The surface that the binder comes to cover is a patch of β-strands and loops, edged by a little helix, on a metallo-beta-lactamase domain-containing protein from Nitrospirota. It mixes aromatic and aliphatic side chains with charged and polar ones. The binder is a 119-residue nanobody, and numbering runs sequentially along each chain rather than by an antibody scheme.

Target: MKQLLPGIWQWSWFSEDKQLDFNGLFLNVGEHKILVDPPPMTAEAHTFIRRQGALDYIIVTNRDHVREAASYQADFRCQLQVPEADVAQMNLAPSKTFKDGELLPGGIWVIHLNDQKSAGESALYIQQGKGVLIVGDALIGKPAGSLSLLDPEKYGDITKARDGLRRLLKYNFDSILVGDGVSIVFGAKQAVEQALQT

Starting nanobody: DVQLVESGGGLVQAGGSLRLSCAASGFTFSGDPMYWGRQAPGKGREWVSGINADGSSTAYAKSVKGRFTISRDNAKNTLYLQMNNLKPEDTALYYCARPDLDRSGKVYWGQGTQVTVSS

The predicted pose of the binder on its target:
Amino acid sequence: MKQLLPGIWQWSWFSEDKQLDFNGLFLNVGEHKILVDPPPMTAEAHTFIRRQGALDYIIVTNRDHVREAASYQADFRCQLQVPEADVAQMNLAPSKTFKDGELLPGGIWVIHLNDQKSAGESALYIQQGKGVLIVGDALIGKPAGSLSLLDPEKYGDITKARDGLRRLLKYNFDSILVGDGVSIVFGAKQAVEQALQT
Amino acid sequence: DVQLVESGGGLVQAGGSLRLSCAASGFTFSGDPMYWGRQAPGKGREWVSGINADGSSTAYAKSVKGRFTISRDNAKNTLYLQMNNLKPEDTALYYCARPDLDRSGKVYWGQGTQVTVSS
């Protein structure tokens, strides 16, 4: 477990197939304990999270980040929340769905992103410190220190997908925590601006 | 200029109720989510409750869920916090805030209204 920010920890699982780290988050924010897009935990990460007490819920940001969410929902006996627009494709029994503009327990604001690979692709915004965004497949942290979109073939229209991501720039943030690759803890808004230049 | 002015604080006995108000001006209130926060003596700022722009989604810190109710009246540009069953640990300066959604990067907070809960 690596603490990235106050109340926010990350663990990583290296995907041999993708040659890229898959990141999960443990959040302790707004008096709630939350997992985001959990990949397989190391024994150390699992022990750490168990010691924090009962989990309130797990968030999945998009249909392709189910990962170990069902296993950890059962293991930790917590709620599971997923994007409404993706739920039919997830083969899950979520406790609740969410959509754009919802404010989740813990003070987490849902930002739906149009024209992404998944119809329900969501970013999460936490207004603490200098602001924190959490993204799934919307932006990948590769190479380290930079952000990129997925391969153009993953989109119906990559120009519309890029335009859909410009919504993120309306928020004040300095950190972006990514589901894939290397998260950016400082200077993230500039990195997003650079990724969206076309 | 954005202004947020809190009122409705005061001294109340444990178990009592207060209703806080936040009068907003200088922006399109109905277009923004809003938050209540608090700061107890010697502690950092603590998020209490939030509400989205049209009032259809709310969230609460665990310590206040079931006792506090956030609401908004977009016609009056006013945010509310109904506080019931108050406890001494609720003693704090309560402030309303808008999310930092503008290009200035500023978090706009009111000056706050003091709530003191005696045992």

All structures and effects here are a structural model's predictions, plausible but untested by experiment. Each design mutates the parent, meaning the best design so far.

## Design 1: N52Y

N52 in CDR2 has no assignable contacts, since the starting nanobody cannot be placed reliably on the target. With tyrosine here, it is predicted to bind worse. The placement stays uncertain, so contacts offer no explanation.

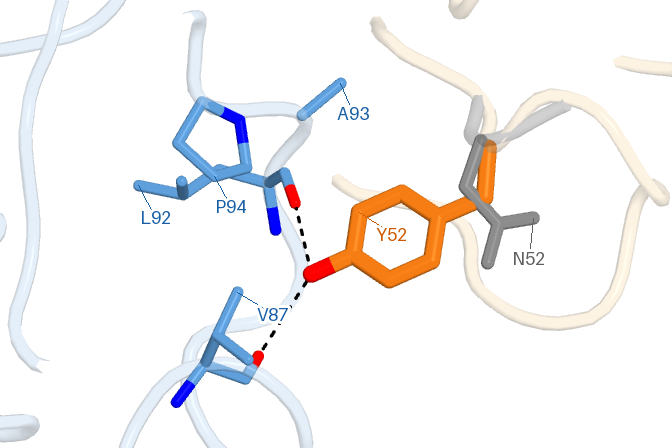
N52Y, with the old side chain in gray, the new one in orange and target residues V87, L92, A93 and P94 in blue. Each close-up shows one of several predicted models, with close polar atoms joined by dashes; only those that persist from model to model count as bonds in the text.

## Design 2: F29D

Aspartate replaces the aromatic F29 of CDR1, whose partners are likewise unknown. Predicted binding is about the same. No clear binding mode emerges, and the parent is kept.

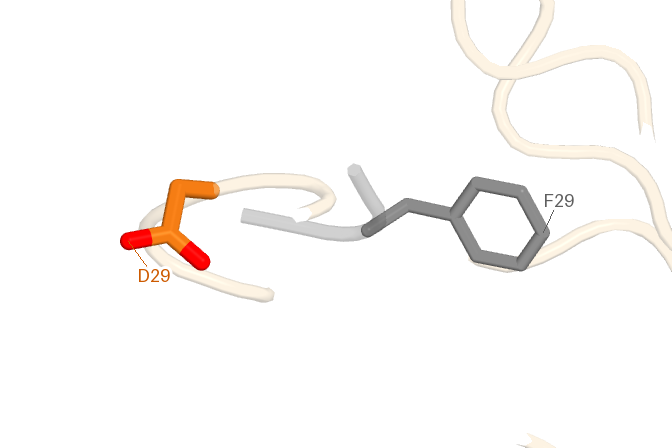
F29D, with no target residue near enough to draw.

## Design 3: G50L

Leucine adds a branched, hydrophobic side chain at G50 in CDR2. The design is predicted to bind worse. Neither version docks convincingly, leaving the cause open.

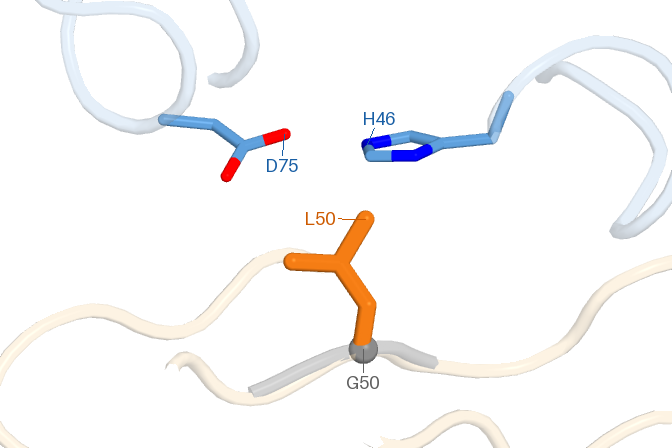
G50L with target residues H46 and D75.

## Design 4: S57R

The small S57 of CDR2 becomes a long, positively charged arginine. This nanobody is predicted to bind worse, again without a dependable interface to interpret.

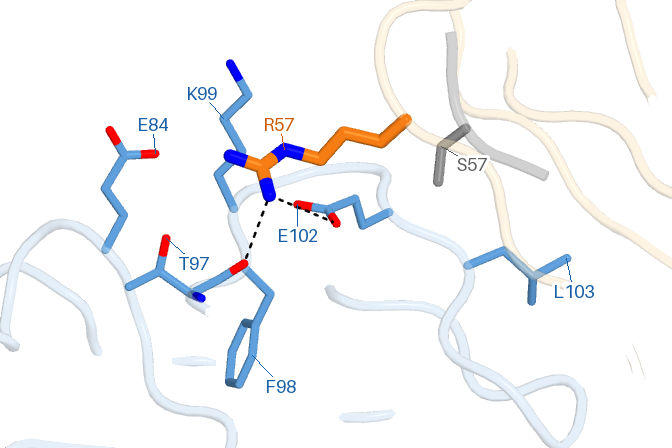
S57R with target residues including K99, E102 and L103.

## Design 5: P99Y

Tyrosine replaces P99 in CDR3 of the still unplaced parent. The design is predicted to bind better and becomes the parent. It has a defined pose, in which Y99 hydrogen-bonds to the target's W109 and lies against W109, Y125 and Q127. An aromatic ring with a polar tip probably suits this partly aromatic patch, and removing proline may also free the loop's backbone.

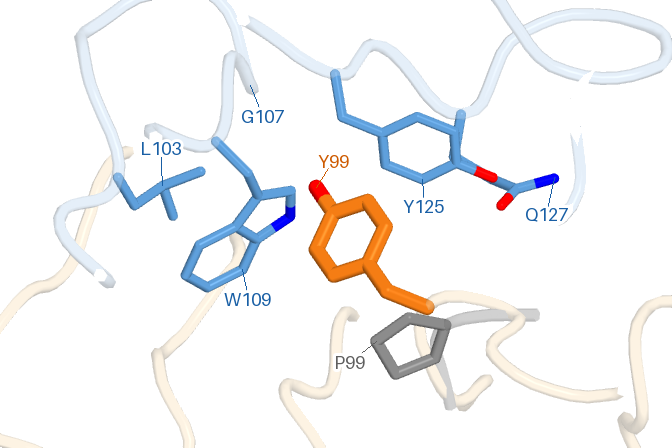
P99Y with target residues including W109, Y125 and Q127.

## Design 6: S104G

S104 in CDR3, which makes no lasting contact with the target, becomes glycine. The result is predicted to bind far worse, so serine stays. The pose becomes uncertain. No direct contact explains this, though glycine may loosen the loop in this parent.

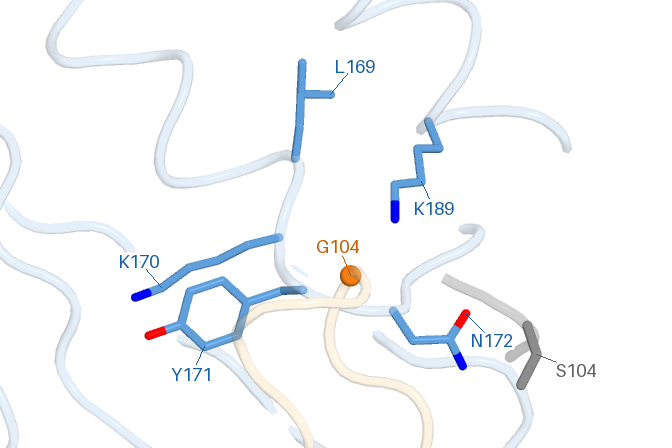
S104G with target residues including K170, Y171 and N172.

## Design 7: L101D

L101 in CDR3 rests against the target's Y171. With aspartate in its place, the nanobody is predicted to bind far worse. It no longer docks reliably, plausibly because a carboxylate is costly to bury and a poor substitute for leucine against an aromatic ring.

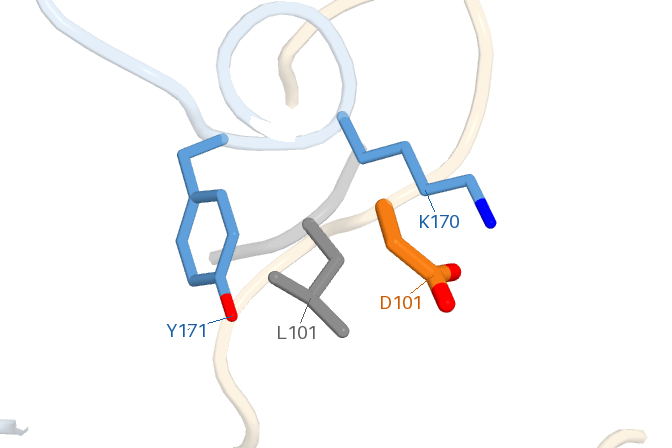
L101D with target residues K170 and Y171.

## Design 8: Y99E

Glutamate replaces Y99, the CDR3 residue that touches the target's W109, Y125 and Q127. The design is predicted to bind worse. Its placement is uncertain, as it was with proline, which suggests that tyrosine's own contacts matter beyond the removal of proline.

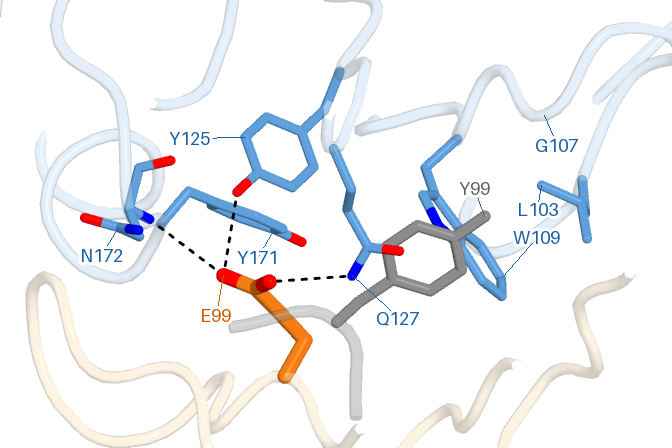
Y99E with target residues including W109, Y125 and Q127.

## Design 9: A59Y

A59 in CDR2 sets its methyl group against the target's L103. A tyrosine here gives a design predicted to bind far worse. No trustworthy pose remains, probably because the ring cannot fit where alanine does.

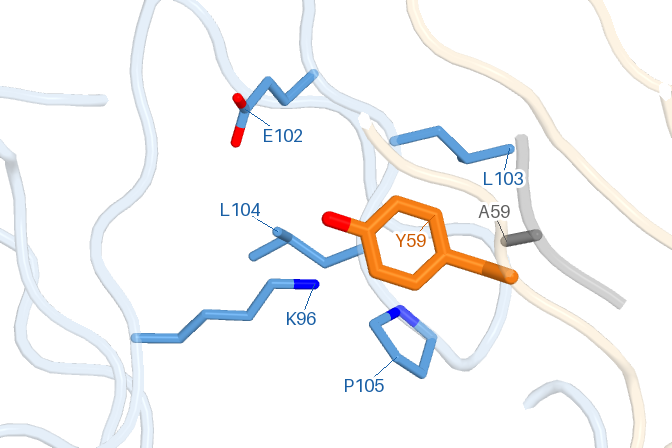
A59Y with target residues including E102, L103 and P105.

## Design 10: S57H

In the current parent, S57 of CDR2 hydrogen-bonds to the backbone of the target's L103. The histidine variant is predicted to bind far worse. Its orientation is unresolved, and the bulkier ring may be unable to reproduce serine's close approach to the backbone.

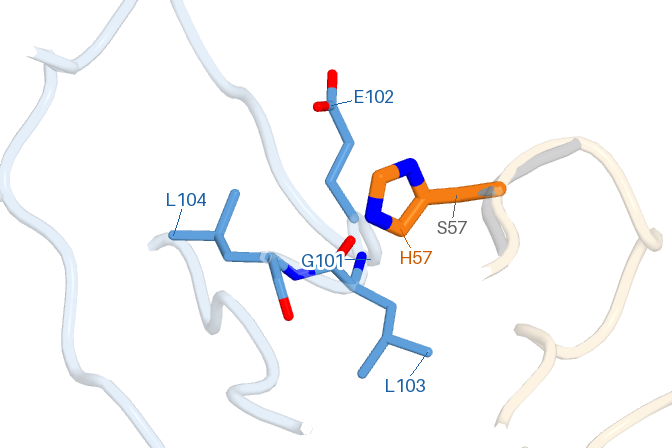
S57H with target residues G101, E102, L103 and L104.

## Design 11: G50E

G50 in CDR2, which just grazes the target's L103, becomes glutamate. Predicted binding is far worse, and the docking loses definition. A charged side chain probably has neither room nor a suitable partner beside that leucine.

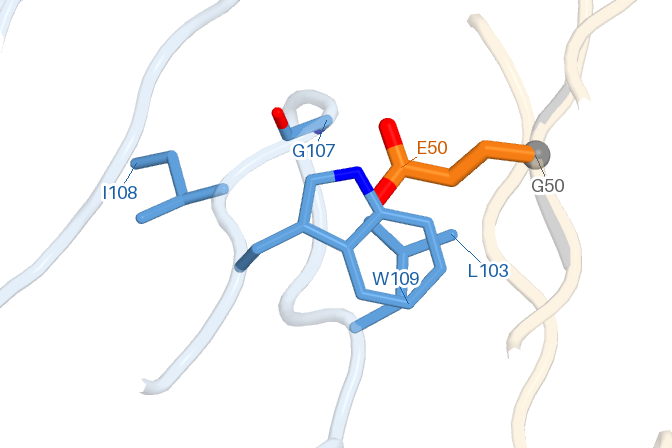
G50E with target residues L103, G107, I108 and W109.

## Design 12: S57E

Glutamate takes the place of S57, removing the hydroxyl that bonds to the target's L103 backbone. The nanobody is predicted to bind far worse and has no settled pose. Arginine, histidine and glutamate have each fared worse than serine, which points to size and hydrogen-bond geometry more than to charge.

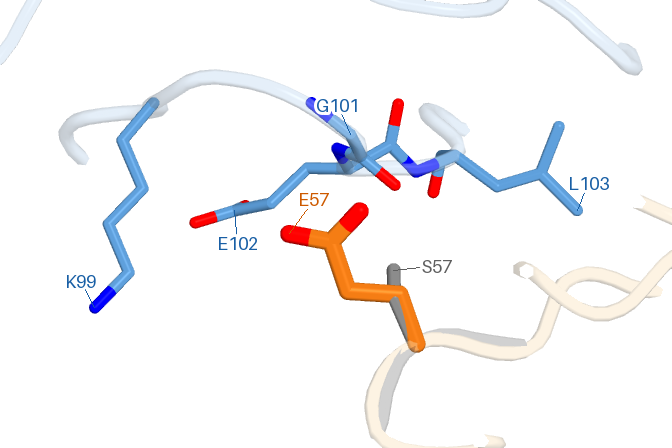
S57E with target residues K99, G101, E102 and L103.

## Design 13: I51F

I51 in CDR2 makes only glancing contact with the target's L103 and W109. Changing it to phenylalanine yields a design predicted to bind far worse, with no reliable placement. Such light contacts hardly explain the loss, but the ring may disturb the nanobody's own packing beneath CDR2.

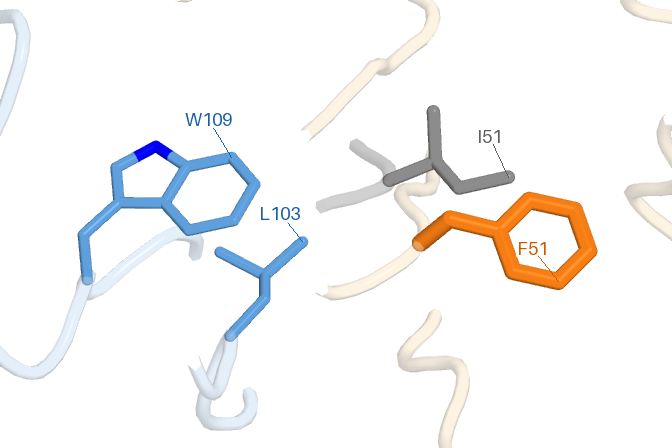
I51F with target residues L103 and W109.

## Design 14: D100T

Threonine replaces D100 in CDR3. The aspartate's backbone hydrogen-bonds to the target's Q127 and to the backbone of N172, while its side chain bonds to and rests against N172. The design is predicted to bind better and is the new parent, carrying P99Y/D100T.

T100 gives up those bonds and leans on the target's Y171. The binder's L101 gains a backbone-to-backbone hydrogen bond with target K170, and both L101 and V107 of the binder now touch target N172. Farther away, binder A61 loses contact with target E31. Removing the charge may let CDR3 settle in a way that outweighs the lost bonds.

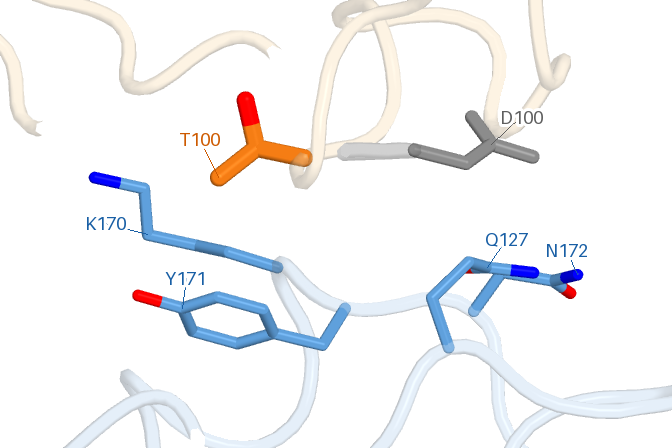
D100T with target residues Q127, K170, Y171 and N172.

## Design 15: S104G

S104 still has no persistent target contact, and it is changed to glycine in the parent that now carries T100. This design is predicted to bind far better, making P99Y/D100T/S104G the parent.

G104 only brushes the target's K170 and N172. Elsewhere, binder Y35 leaves target Q127 to lie against and hydrogen-bond with W109, and binder W47 meets target G30. The contact of T100 with target Y171 and the backbone bond of L101 with target K170 are lost. Glycine probably acts indirectly, allowing a CDR3 shape that seats the rest of the nanobody better. The same mutation had the opposite predicted effect in design 6, whose parent differs only at position 100, so its value depends on that residue.

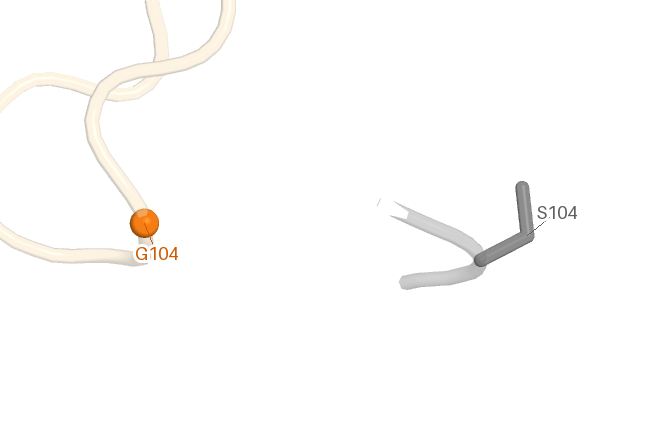
S104G, with the old binder laid onto the new pose and no target residue near enough to draw.

## Design 16: G50W

Tryptophan replaces G50 of CDR2, which still lies just within reach of the target's L103. The variant is predicted to bind far worse and cannot be placed with confidence. Leucine, glutamate and tryptophan differ widely in chemistry, so lack of space is the likeliest common cause.

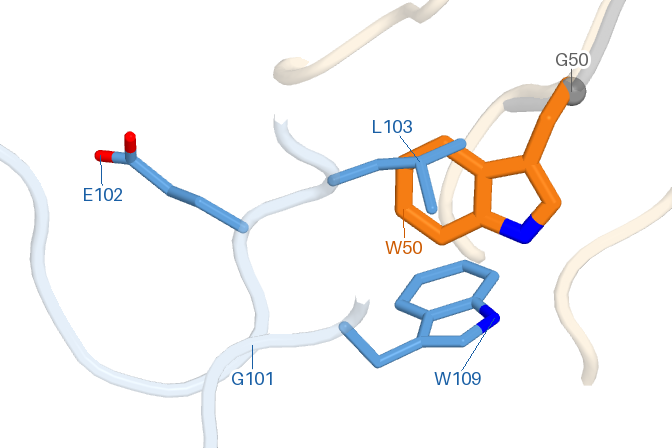
G50W with target residues G101, E102, L103 and W109.

## Design 17: D102E

D102 in CDR3 sits against the target's K170 and Y171, and glutamate lengthens it by one methylene. The design is predicted to bind far worse. E102 keeps the contact with Y171 and forms a salt bridge with target R167, but leaves K170. The shorter side chain may simply fit better, although these contacts do not account for the size of the loss.

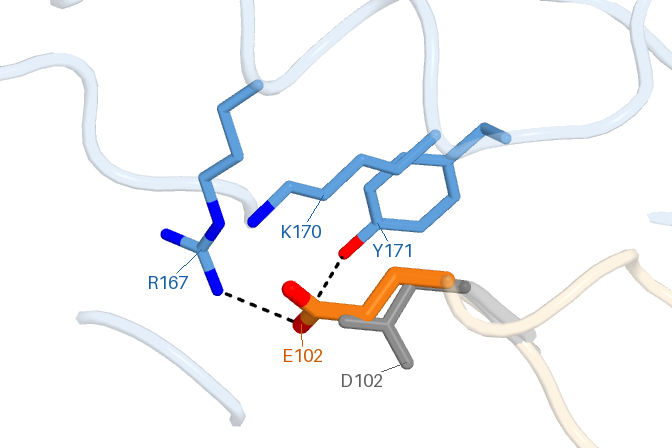
D102E with target residues R167, K170 and Y171.

## Design 18: N52Q

N52 in CDR2 hydrogen-bonds to the backbone of the target's G101 and lies against W109. With the longer amide of glutamine, the nanobody is predicted to bind far worse. Q52 still touches W109, but the G101 bond disappears and the pose shifts. In the binder's framework, Y60 loses its backbone bond to target H32, and K62 loses its backbone bond to target G30 and its contact with E31. Asparagine's shorter reach probably helps keep this whole face aligned.

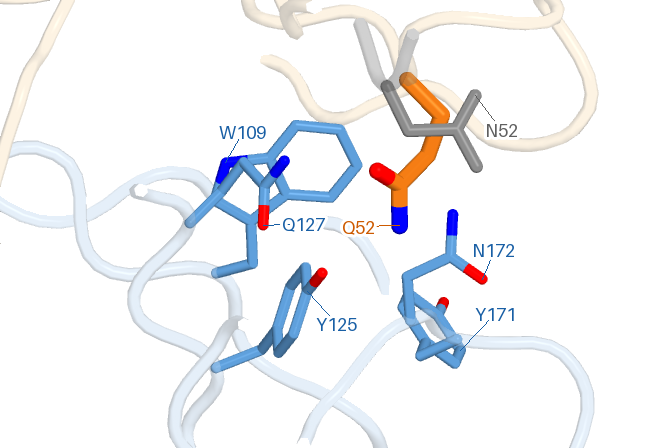
N52Q with target residues including W109, Y125 and Q127.

## What the predictions favor

The best overall is design 15, P99Y/D100T/S104G, which has a confidently modelled interface and is predicted to bind far better than the start.

Final nanobody: DVQLVESGGGLVQAGGSLRLSCAASGFTFSGDPMYWGRQAPGKGREWVSGINADGSSTAYAKSVKGRFTISRDNAKNTLYLQMNNLKPEDTALYYCARYTLDRGGKVYWGQGTQVTVSS

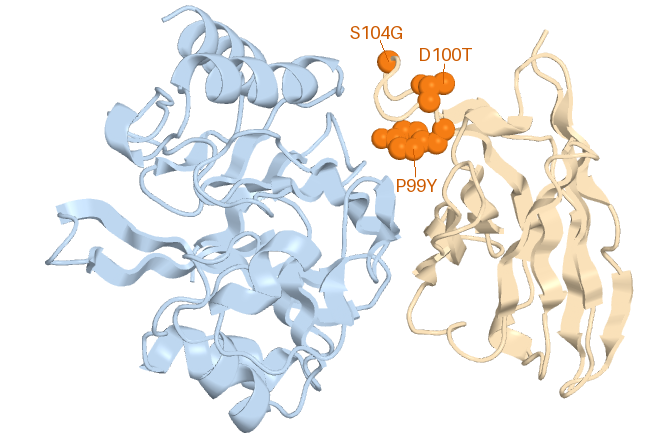
The final complex, with the target in pale blue, the binder in pale orange and the mutations P99Y/D100T/S104G as orange spheres.

The predictions favor aromatic and hydrophobic cover for the target's W109, Y125 and Y171. In the final model, binder Y99 hydrogen-bonds to Y125 and touches Q127, binder L101 contacts all three aromatics, and binder P33 and Y35 lie against W109. CDR3 also does best with a short aspartate at 102 and with threonine at 100 paired with glycine at 104.

Against the target's G101 to L103 stretch, CDR2 is best kept compact: glycine at 50, alanine at 59, and asparagine at 52 and serine at 57 to bond with the target's backbone. Isoleucine is preferred to phenylalanine at 51. The framework adds a polar rim that no mutation here probes, including a salt bridge from K62 to target D56 and hydrogen bonds from S63 and K65 to target E31 and Y57, respectively.

The predictions argue against added bulk in CDR2, acidic residues at 99 or 101, even slightly longer side chains at 52 or 102, and glycine at 104 while 100 is still aspartate.